# Side-chain swaps in a nanobody against thioredoxin

A glycine in a β-strand marks this site on thioredoxin from Actinomycetota: it has no side chain to offer, and the nanobody pairs directly with its backbone. Every structure and outcome here reflects how a computational model sees the interface, not a laboratory measurement.

Target sequence: MDVKTEDFQRAVIERSHELPVVVDFWAAWCAPCRMLGPALEGEAAKREGLLELVKLDVDAEPEIAARYGIQSIPTVVAFRDGEPLTGFIGARPPRAVGEFFDEHVVEQARGVGPAAAVDSDATVMEVSL

Starting nanobody: QVQLVESGGGLVQPGGSLRLSCAASGFTVRDNDMYWVRQAPGKGPEWLSHMKAGSGDTKYTDSVKGRFTISRDNAKNTLYLQMNSLKPDDTAVYYCVALIRGELLYFYWGQGTQVTVSS

Predicted complex (target, then binder):
């Protein structure tokens, strides 16, 4: 589903209070983006009800891409509680996408992942570096 | 360790001014995208301003444009938000946010500082 600026607040920010929303920042001219898309869709389908996947075309919505520091594509950013949580840059095979969803999106959103302490930002920082 | 510590919040009358500070450690403010975000009671986060890594180019949301100014002091590794012409609607917790790029992307948030604009 392509998200426009007018829908971003509802479809991503507000929706992310119910479950994580994963945003695929892409463009039609980006061949690696077209390879990543199916991997994201397939792995998201396996996790139906645990996250949602949406797409944002950076040519159509440059202001939103700039807001979140998108400097290259494909870039994937997961949102929860109206905030960007984490993400990755570049195309990845389905297995790596699935691991990212499980370790950094589903577990982070629940606050009960391996290092995601329920009440500590320190746990999320360990995921970054 | 990455840390962001906001300060400078408080109670101020409408029309007043405040300067928020965000002291950063564990990374270089100049080299990372930095943001000010606020959250009013019962509302979602509002991304107010962005300072681009390196260049320092700035952007603002319409609600604060012309009243708020984001800046940084690279020698002190500190981000600032100068807030002028404050209104009751500016009452919120204000957060400093950094986007750090490594193996993954990570958005670090400070603890926030309360700003209350009231007569």
């Amino acid at each position: 589903m392509d998200v426009k600026t007018e829908d971003f607040q509802r479809a991503v920010i507000e929706r992310s209070h119910e479950l994580p929303v994963v945003v695929d920042f892409w463009a039609a001219w980006c061949a690696p983006c077209r390879m990543l898309g199916p991997a994201l869709e397939g792995e998201a389908a396996k996790r139906e009800g645990l996250l949602e996947l949406v797409k944002l075309d950076v040519d159509a919505e440059p202001e939103i891409a700039a807001r979140y520091g998108i400097q290259s594509i494909p870039t994937v950013v997961a949102f929860r509680d109206g905030e960007p949580l984490t993400g990755f840059i570049g195309a990845r095979p389905p297995r790596a996408v699935g691991e990212f969803f499980d370790e950094h999106v589903v577990e982070q959103a629940r606050g009960v992942g391996p290092a995601a302490a329920v009440d500590s930002d320190a746990t999320v920082m360990e995921v970054s570096l | 360790q990455v840390q962001l510590v906001e300060s400078g919040g408080g109670l101020v009358q409408p029309g007043g001014s405040l300067r928020l500070s965000c002291a950063a450690s564990g990374f270089t403010v100049r080299d990372n995208d930095m943001y000010w975000v606020r959250q009013a009671p019962g509302k979602g986060p509002e991304w107010l301003s962005h300072m681009k890594a390196g260049s320092g180019d700035t952007k603002y949301t319409d609600s604060v444009k012309g009243r708020f100014t984001i800046s940084r002091d690279n020698a002190k590794n500190t981000l600032y938000l100068q807030m002028n012409s404050l209104k009751p609607d500016d009452t919120a917790v204000y957060y400093c946010v950094a986007l750090i790029r490594g193996e993954l992307l990570y958005f670090y948030w400070g603890q926030g500082t309360q700003v209350t604009v009231s007569s």

Numbering is sequential along each chain and follows no antibody scheme. Initially, Leu105 in the binder's CDR3 loop pairs with that glycine, target Gly87, while binder Tyr35 and Trp47 meet the target's Arg67–Gly69 stretch. Each candidate is made from, and compared with, the parent sequence, meaning the best design so far.

## Leucine 105 to phenylalanine

Phenylalanine at binder position 105 is predicted to be deleterious. Leu105 hydrogen-bonds through its backbone to target Thr86 and Gly87 and rests against Gly87 and Ile89, whereas the candidate has no reliable placement. The rigid ring may be too bulky where the two backbones approach.

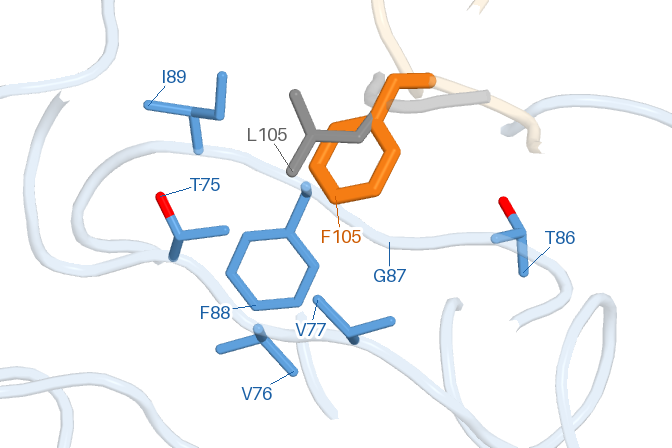
Leucine 105 to phenylalanine, with the old side chain gray, the new one orange and target residues, including Gly87 and Ile89, blue. Throughout, dashed lines are the polar contacts of just the one model drawn; the description keeps to bonds found in a majority of the models.

## Leucine 105 to valine

With valine here, the nanobody is predicted to bind more weakly. Leucine's strand contacts again give way to an uncertain arrangement. Valine is one carbon shorter and perhaps reaches target Ile89 poorly.

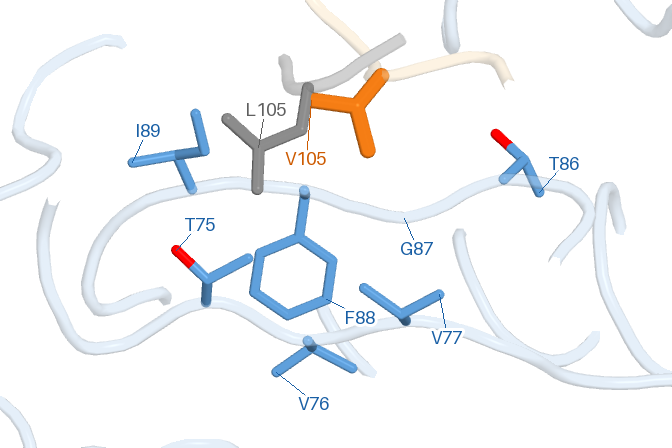
Leucine 105 to valine, beside target Thr86, Gly87 and Ile89.

## Leucine 104 to glutamine

This CDR3 swap is predicted to be deleterious. Binder Leu104 lies against target Phe100, His104 and Val127, but with glutamine the complex cannot be modelled with confidence. A long, flexible amide may sacrifice nonpolar contact without finding good hydrogen-bond geometry.

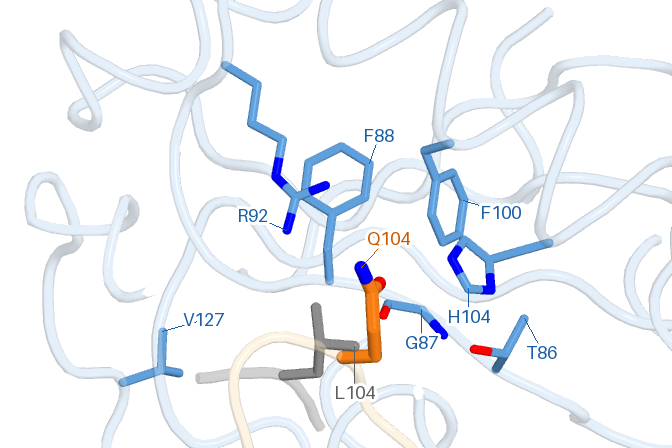
Leucine 104 to glutamine, near target Phe100, His104 and Val127.

## Leucine 105 to isoleucine

Isoleucine at 105 is predicted to be beneficial and enters the parent sequence. It keeps leucine's backbone bonds to target Thr86 and Gly87 and its packing against Gly87 and Ile89. The nanobody shifts, however, and its Tyr106 now touches target Thr86 and Pro114 and hydrogen-bonds to the Ala115 backbone. Leucine's volume, branched closer to the backbone, seems to seat the loop better; valine suggests that branching alone is insufficient.

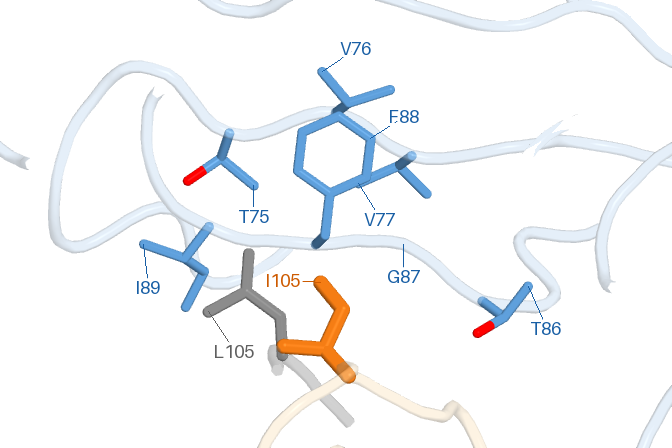
Leucine 105 to isoleucine, beside target Thr86, Gly87 and Ile89.

## Aspartate 33 to isoleucine, leucine 99 to arginine and phenylalanine 107 to tryptophan

This candidate is predicted to bind far more tightly, and all three swaps carry forward. In CDR1, Asp33 only grazes target Gln71, while Ile33 packs against target Gly69. In CDR3, Arg99 trades leucine's packing on that glycine for marginal contact. Trp107 keeps phenylalanine's contact with target Pro84 and extends its packing to Val77, Leu85 and Thr86, though a backbone bond to Leu85 disappears.

Nearby, binder Tyr35 moves its hydrogen bonding from the backbone of target Arg67 and Gly69 to that of Tyr68, and binder His50 gains contact with target Gly69. The broad indole plausibly suits the largely nonpolar strand surface, but the gain cannot be assigned to one swap.

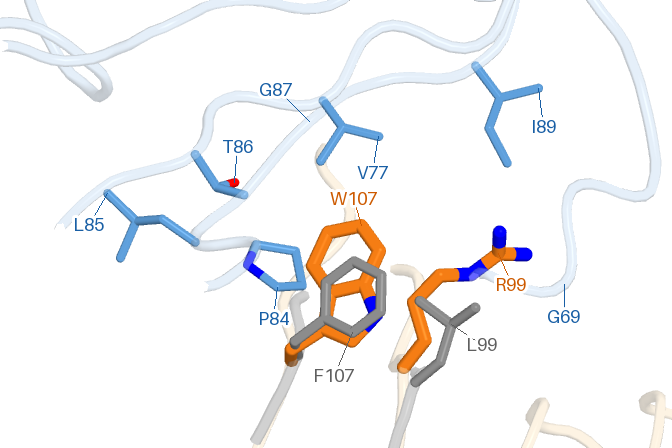
Phenylalanine 107 to tryptophan and leucine 99 to arginine, with target Gly69, Val77, Pro84 and Ile89.

## Lysine 59 to glycine

Glycine at this CDR2 position is predicted to be strongly deleterious. Binder Lys59 hydrogen-bonds to the backbone of target Leu129, and without it no dependable complex emerges. Both the missing bond and glycine's backbone flexibility could contribute.

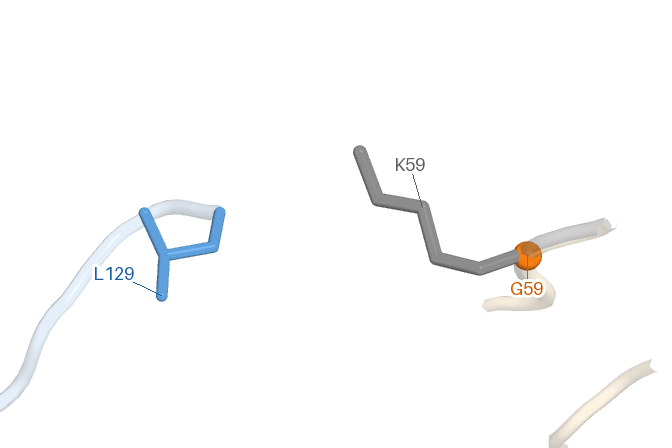
Lysine 59 to glycine, overlaid on the parent's pose near target Leu129.

## Alanine 53 to histidine, isoleucine 105 to serine and tryptophan 107 to glutamine

Together, these swaps are predicted to be highly deleterious. Binder Ala53 only brushes target Gln71, while Ile105 and Trp107 cover the target's strand surface. The candidate's position is unresolved. Making two hydrophobic anchors polar is a likely cause, although the effects are not separated.

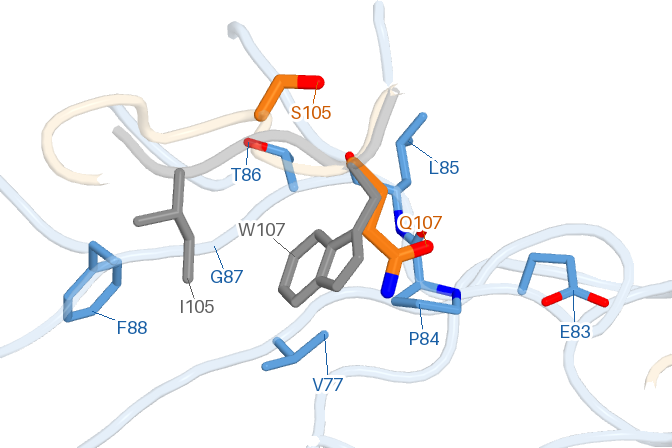
Tryptophan 107 to glutamine and isoleucine 105 to serine, overlaid on the parent's pose along target Glu83–Phe88.

## Leucine 104 to asparagine

The asparagine candidate is predicted to bind more tightly and becomes the parent sequence. Where leucine simply packs against target Phe100 and His104, binder Asn104 retains the Phe100 contact and hydrogen-bonds to target Arg92 and His104. Its short amide apparently fits these polar neighbours in a way that glutamine, one methylene longer and tried in an earlier background, does not.

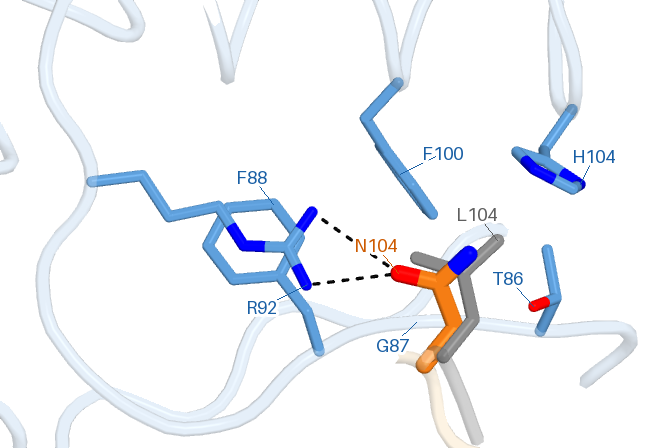
Leucine 104 to asparagine, among target Arg92, Phe100 and His104.

## Tyrosine 35 to lysine

With lysine at this CDR1 position, the nanobody is predicted to bind much more weakly. Binder Tyr35 leans on target Tyr68 and hydrogen-bonds to its backbone; the candidate finds no convincing docking. A flexible, charged chain probably cannot replace a ring that both packs and positions a hydroxyl.

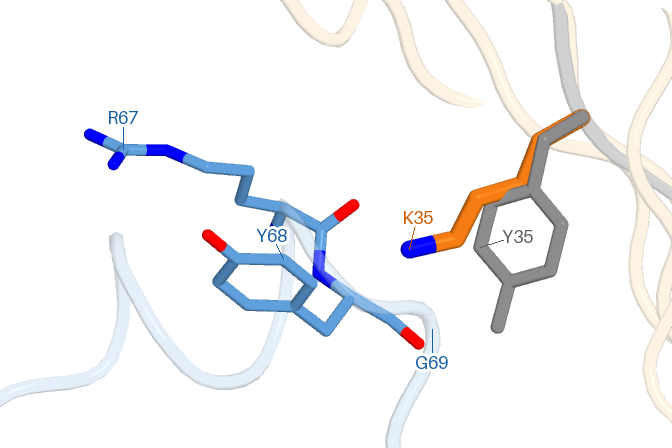
Tyrosine 35 to lysine, overlaid on the parent's pose beside target Arg67, Tyr68 and Gly69.

## Arginine 101 to tryptophan

A large deleterious effect is predicted for this CDR3 swap. Binder Arg101 packs against target Ile89 and forms a salt bridge with Glu126. Tryptophan cannot supply that charge and hardly reaches Ile89, so its bulk appears to bring no compensation.

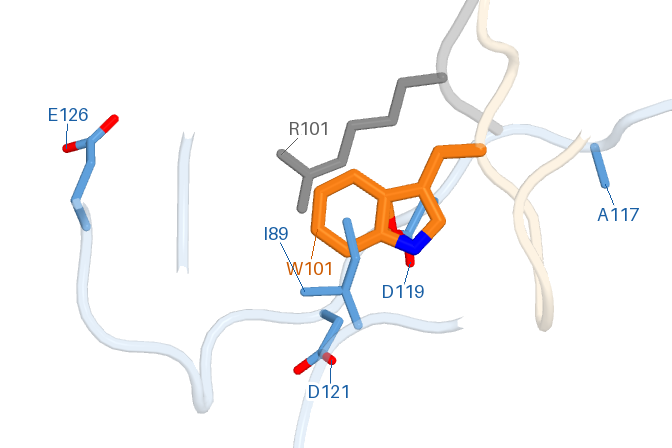
Arginine 101 to tryptophan, near target Ile89 and Glu126.

## Asparagine 104 to aspartate, isoleucine 105 to tryptophan and tyrosine 106 to threonine

This triple swap is predicted to be severely deleterious. In the parent sequence, these residues bond to target Arg92 and His104, pair with Gly87 and cover Thr86, respectively. The candidate cannot be placed reliably. Crowding at binder position 105 would echo the phenylalanine result, but either accompanying swap may also matter.

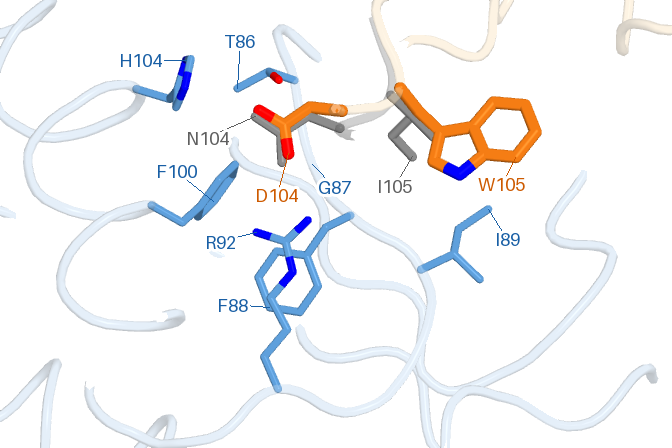
Isoleucine 105 to tryptophan and asparagine 104 to aspartate, overlaid on the parent's pose near target Gly87, Arg92 and His104.

## Isoleucine 33 to phenylalanine

The Phe33 candidate is predicted to bind far more weakly. Binder Ile33 now sits against target Gln71, and phenylalanine touches both Gly69 and Gln71. Binder His50 and Lys52 lose their packing on those same residues, although Arg99 gains a bond to the target Gly69 backbone and binder Glu103 meets target Val118. The ring may displace its neighbours, offsetting the added contacts.

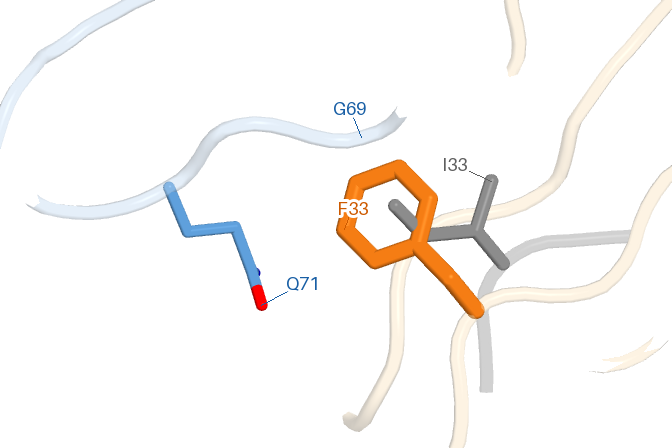
Isoleucine 33 to phenylalanine, beside target Gly69 and Gln71.

## Tryptophan 107 to glutamine

On its own, glutamine at 107 is predicted to be strongly deleterious. Tryptophan spans target Val77, Pro84, Leu85 and Thr86, and its replacement leaves the binding mode uncertain. This isolated swap supports the inference that the patch needs a broad nonpolar face.

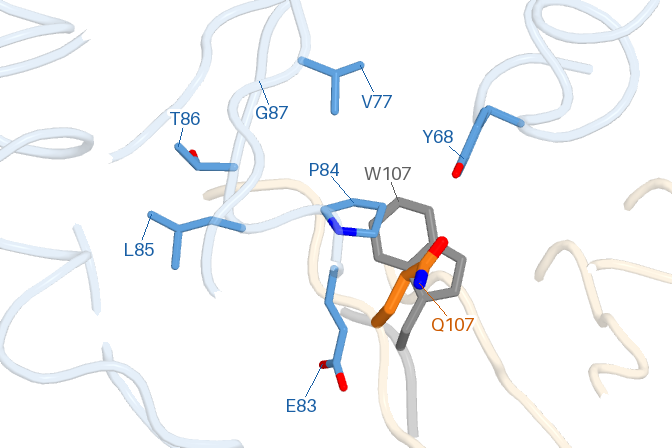
Tryptophan 107 to glutamine, near target Val77 and Pro84–Thr86.

## Asparagine 104 to phenylalanine

Much weaker binding is predicted with phenylalanine at 104. The ring contacts target Phe100 and His104 but cannot make asparagine's hydrogen bonds to Arg92 and His104. The salt bridge from binder Arg101 to target Glu126 also goes. Aromatic packing seems a poor exchange for these polar links.

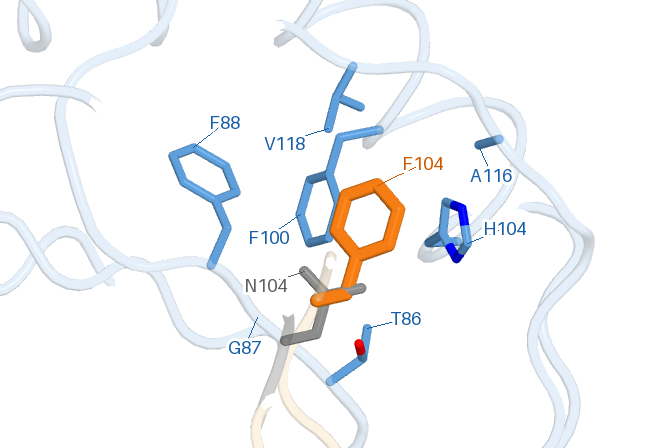
Asparagine 104 to phenylalanine, near target Phe88, Phe100 and His104.

## Tyrosine 35 to arginine, histidine 50 to threonine and tryptophan 107 to tyrosine

The combination is predicted to be highly deleterious. Binder Arg35 loses tyrosine's bond to the target Tyr68 backbone, but packs against Tyr68 and Pro84 and forms a salt bridge with Glu83. Binder Thr50 bonds to the backbone of target Arg67 instead of Ala66 and leaves Gly69, while binder Tyr107 falls short of target Val77.

Despite some new packing elsewhere, binder Trp47 loses target Tyr68 and Pro84, and binder Arg101 loses its salt bridge. These scattered losses presumably outweigh the gains, with no single swap clearly responsible.

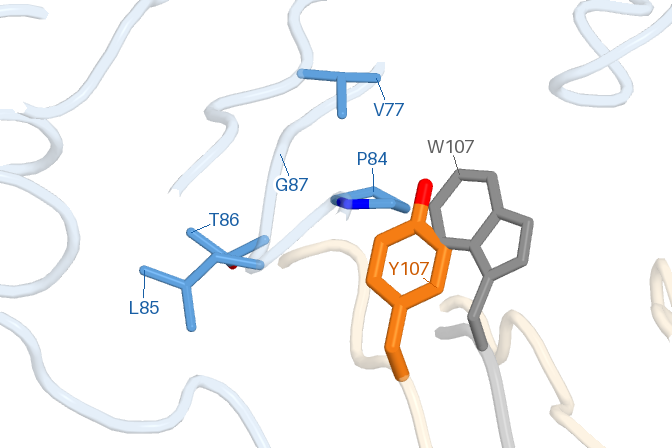
Tryptophan 107 to tyrosine, beside target Val77 and Pro84–Gly87.

## Isoleucine 33 to threonine

With threonine at 33, the nanobody is predicted to bind much more weakly. A hydrogen bond replaces isoleucine's packing against target Gln71. Binder Arg99 gains bonds to target Gly69 and Gln71, and binder Lys59 to target Leu129, but the salt bridge to target Glu126 disappears. Exposed hydrogen bonds compete with water and may not repay the lost packing and charge pairing.

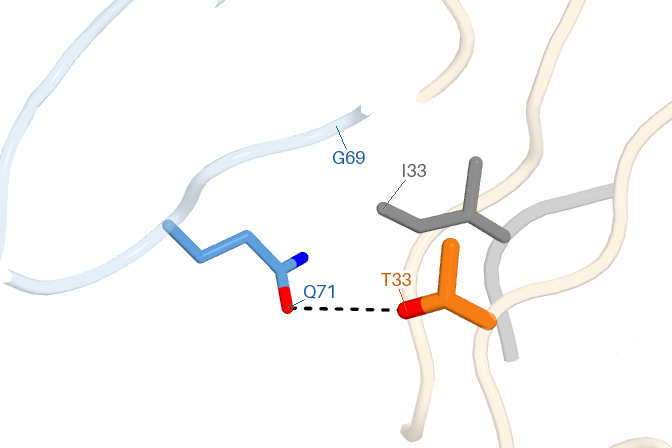
Isoleucine 33 to threonine, beside target Gly69 and Gln71.

## Alanine 53 to proline, arginine 99 to methionine and isoleucine 105 to leucine

These swaps are predicted to be strongly deleterious as a group. Binder Ala53 now hydrogen-bonds through its backbone to target Gln71, binder Arg99 makes only glancing contact, and Ile105 pairs with the target strand. No trustworthy arrangement emerges for the candidate. Proline could distort CDR2, and leucine reverses an earlier favorable swap, but the contacts cannot settle the cause.

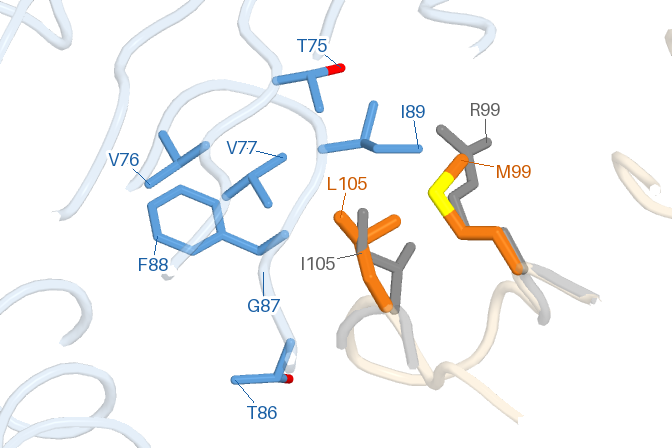
Isoleucine 105 to leucine and arginine 99 to methionine, overlaid on the parent's pose near target Thr86–Ile89.

## The resulting design and the target's preferences

Best design overall: QVQLVESGGGLVQPGGSLRLSCAASGFTVRDNIMYWVRQAPGKGPEWLSHMKAGSGDTKYTDSVKGRFTISRDNAKNTLYLQMNSLKPDDTAVYYCVARIRGENIYWYWGQGTQVTVSS

It carries aspartate 33 to isoleucine, leucine 99 to arginine, leucine 104 to asparagine, leucine 105 to isoleucine and phenylalanine 107 to tryptophan. Its interface is modelled with confidence, and it is predicted to bind far more tightly than the starting nanobody.

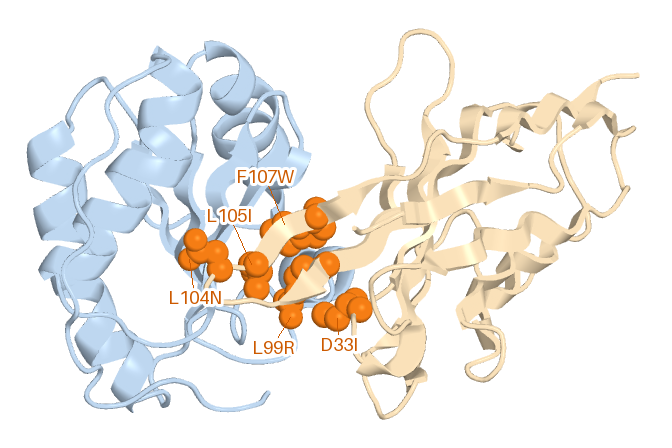
The final complex, with the target pale blue, the binder pale orange and side chains that differ from the start as orange spheres.

The predictions favor a CDR3 that pairs its backbone with target Gly87 and fits closely on either side. At binder position 105 they prefer isoleucine to leucine, and leucine to the smaller valine or bulkier phenylalanine. Position 107 is best served by tryptophan's broad ring across target Val77 and Pro84–Thr86. Binder position 104 suits a short, neutral amide that reaches target Arg92 and His104.

Around this core, the predictions favor a medium-sized aliphatic side chain at binder position 33, tyrosine at 35, lysine at 59, and arginine at 101 opposite target Glu126. They argue against aromatic bulk at binder positions 33, 101, 104 and 105, polar replacements for Ile33 or Trp107, a charged chain in place of Tyr35, and new contacts that come at the expense of the Arg101 salt bridge.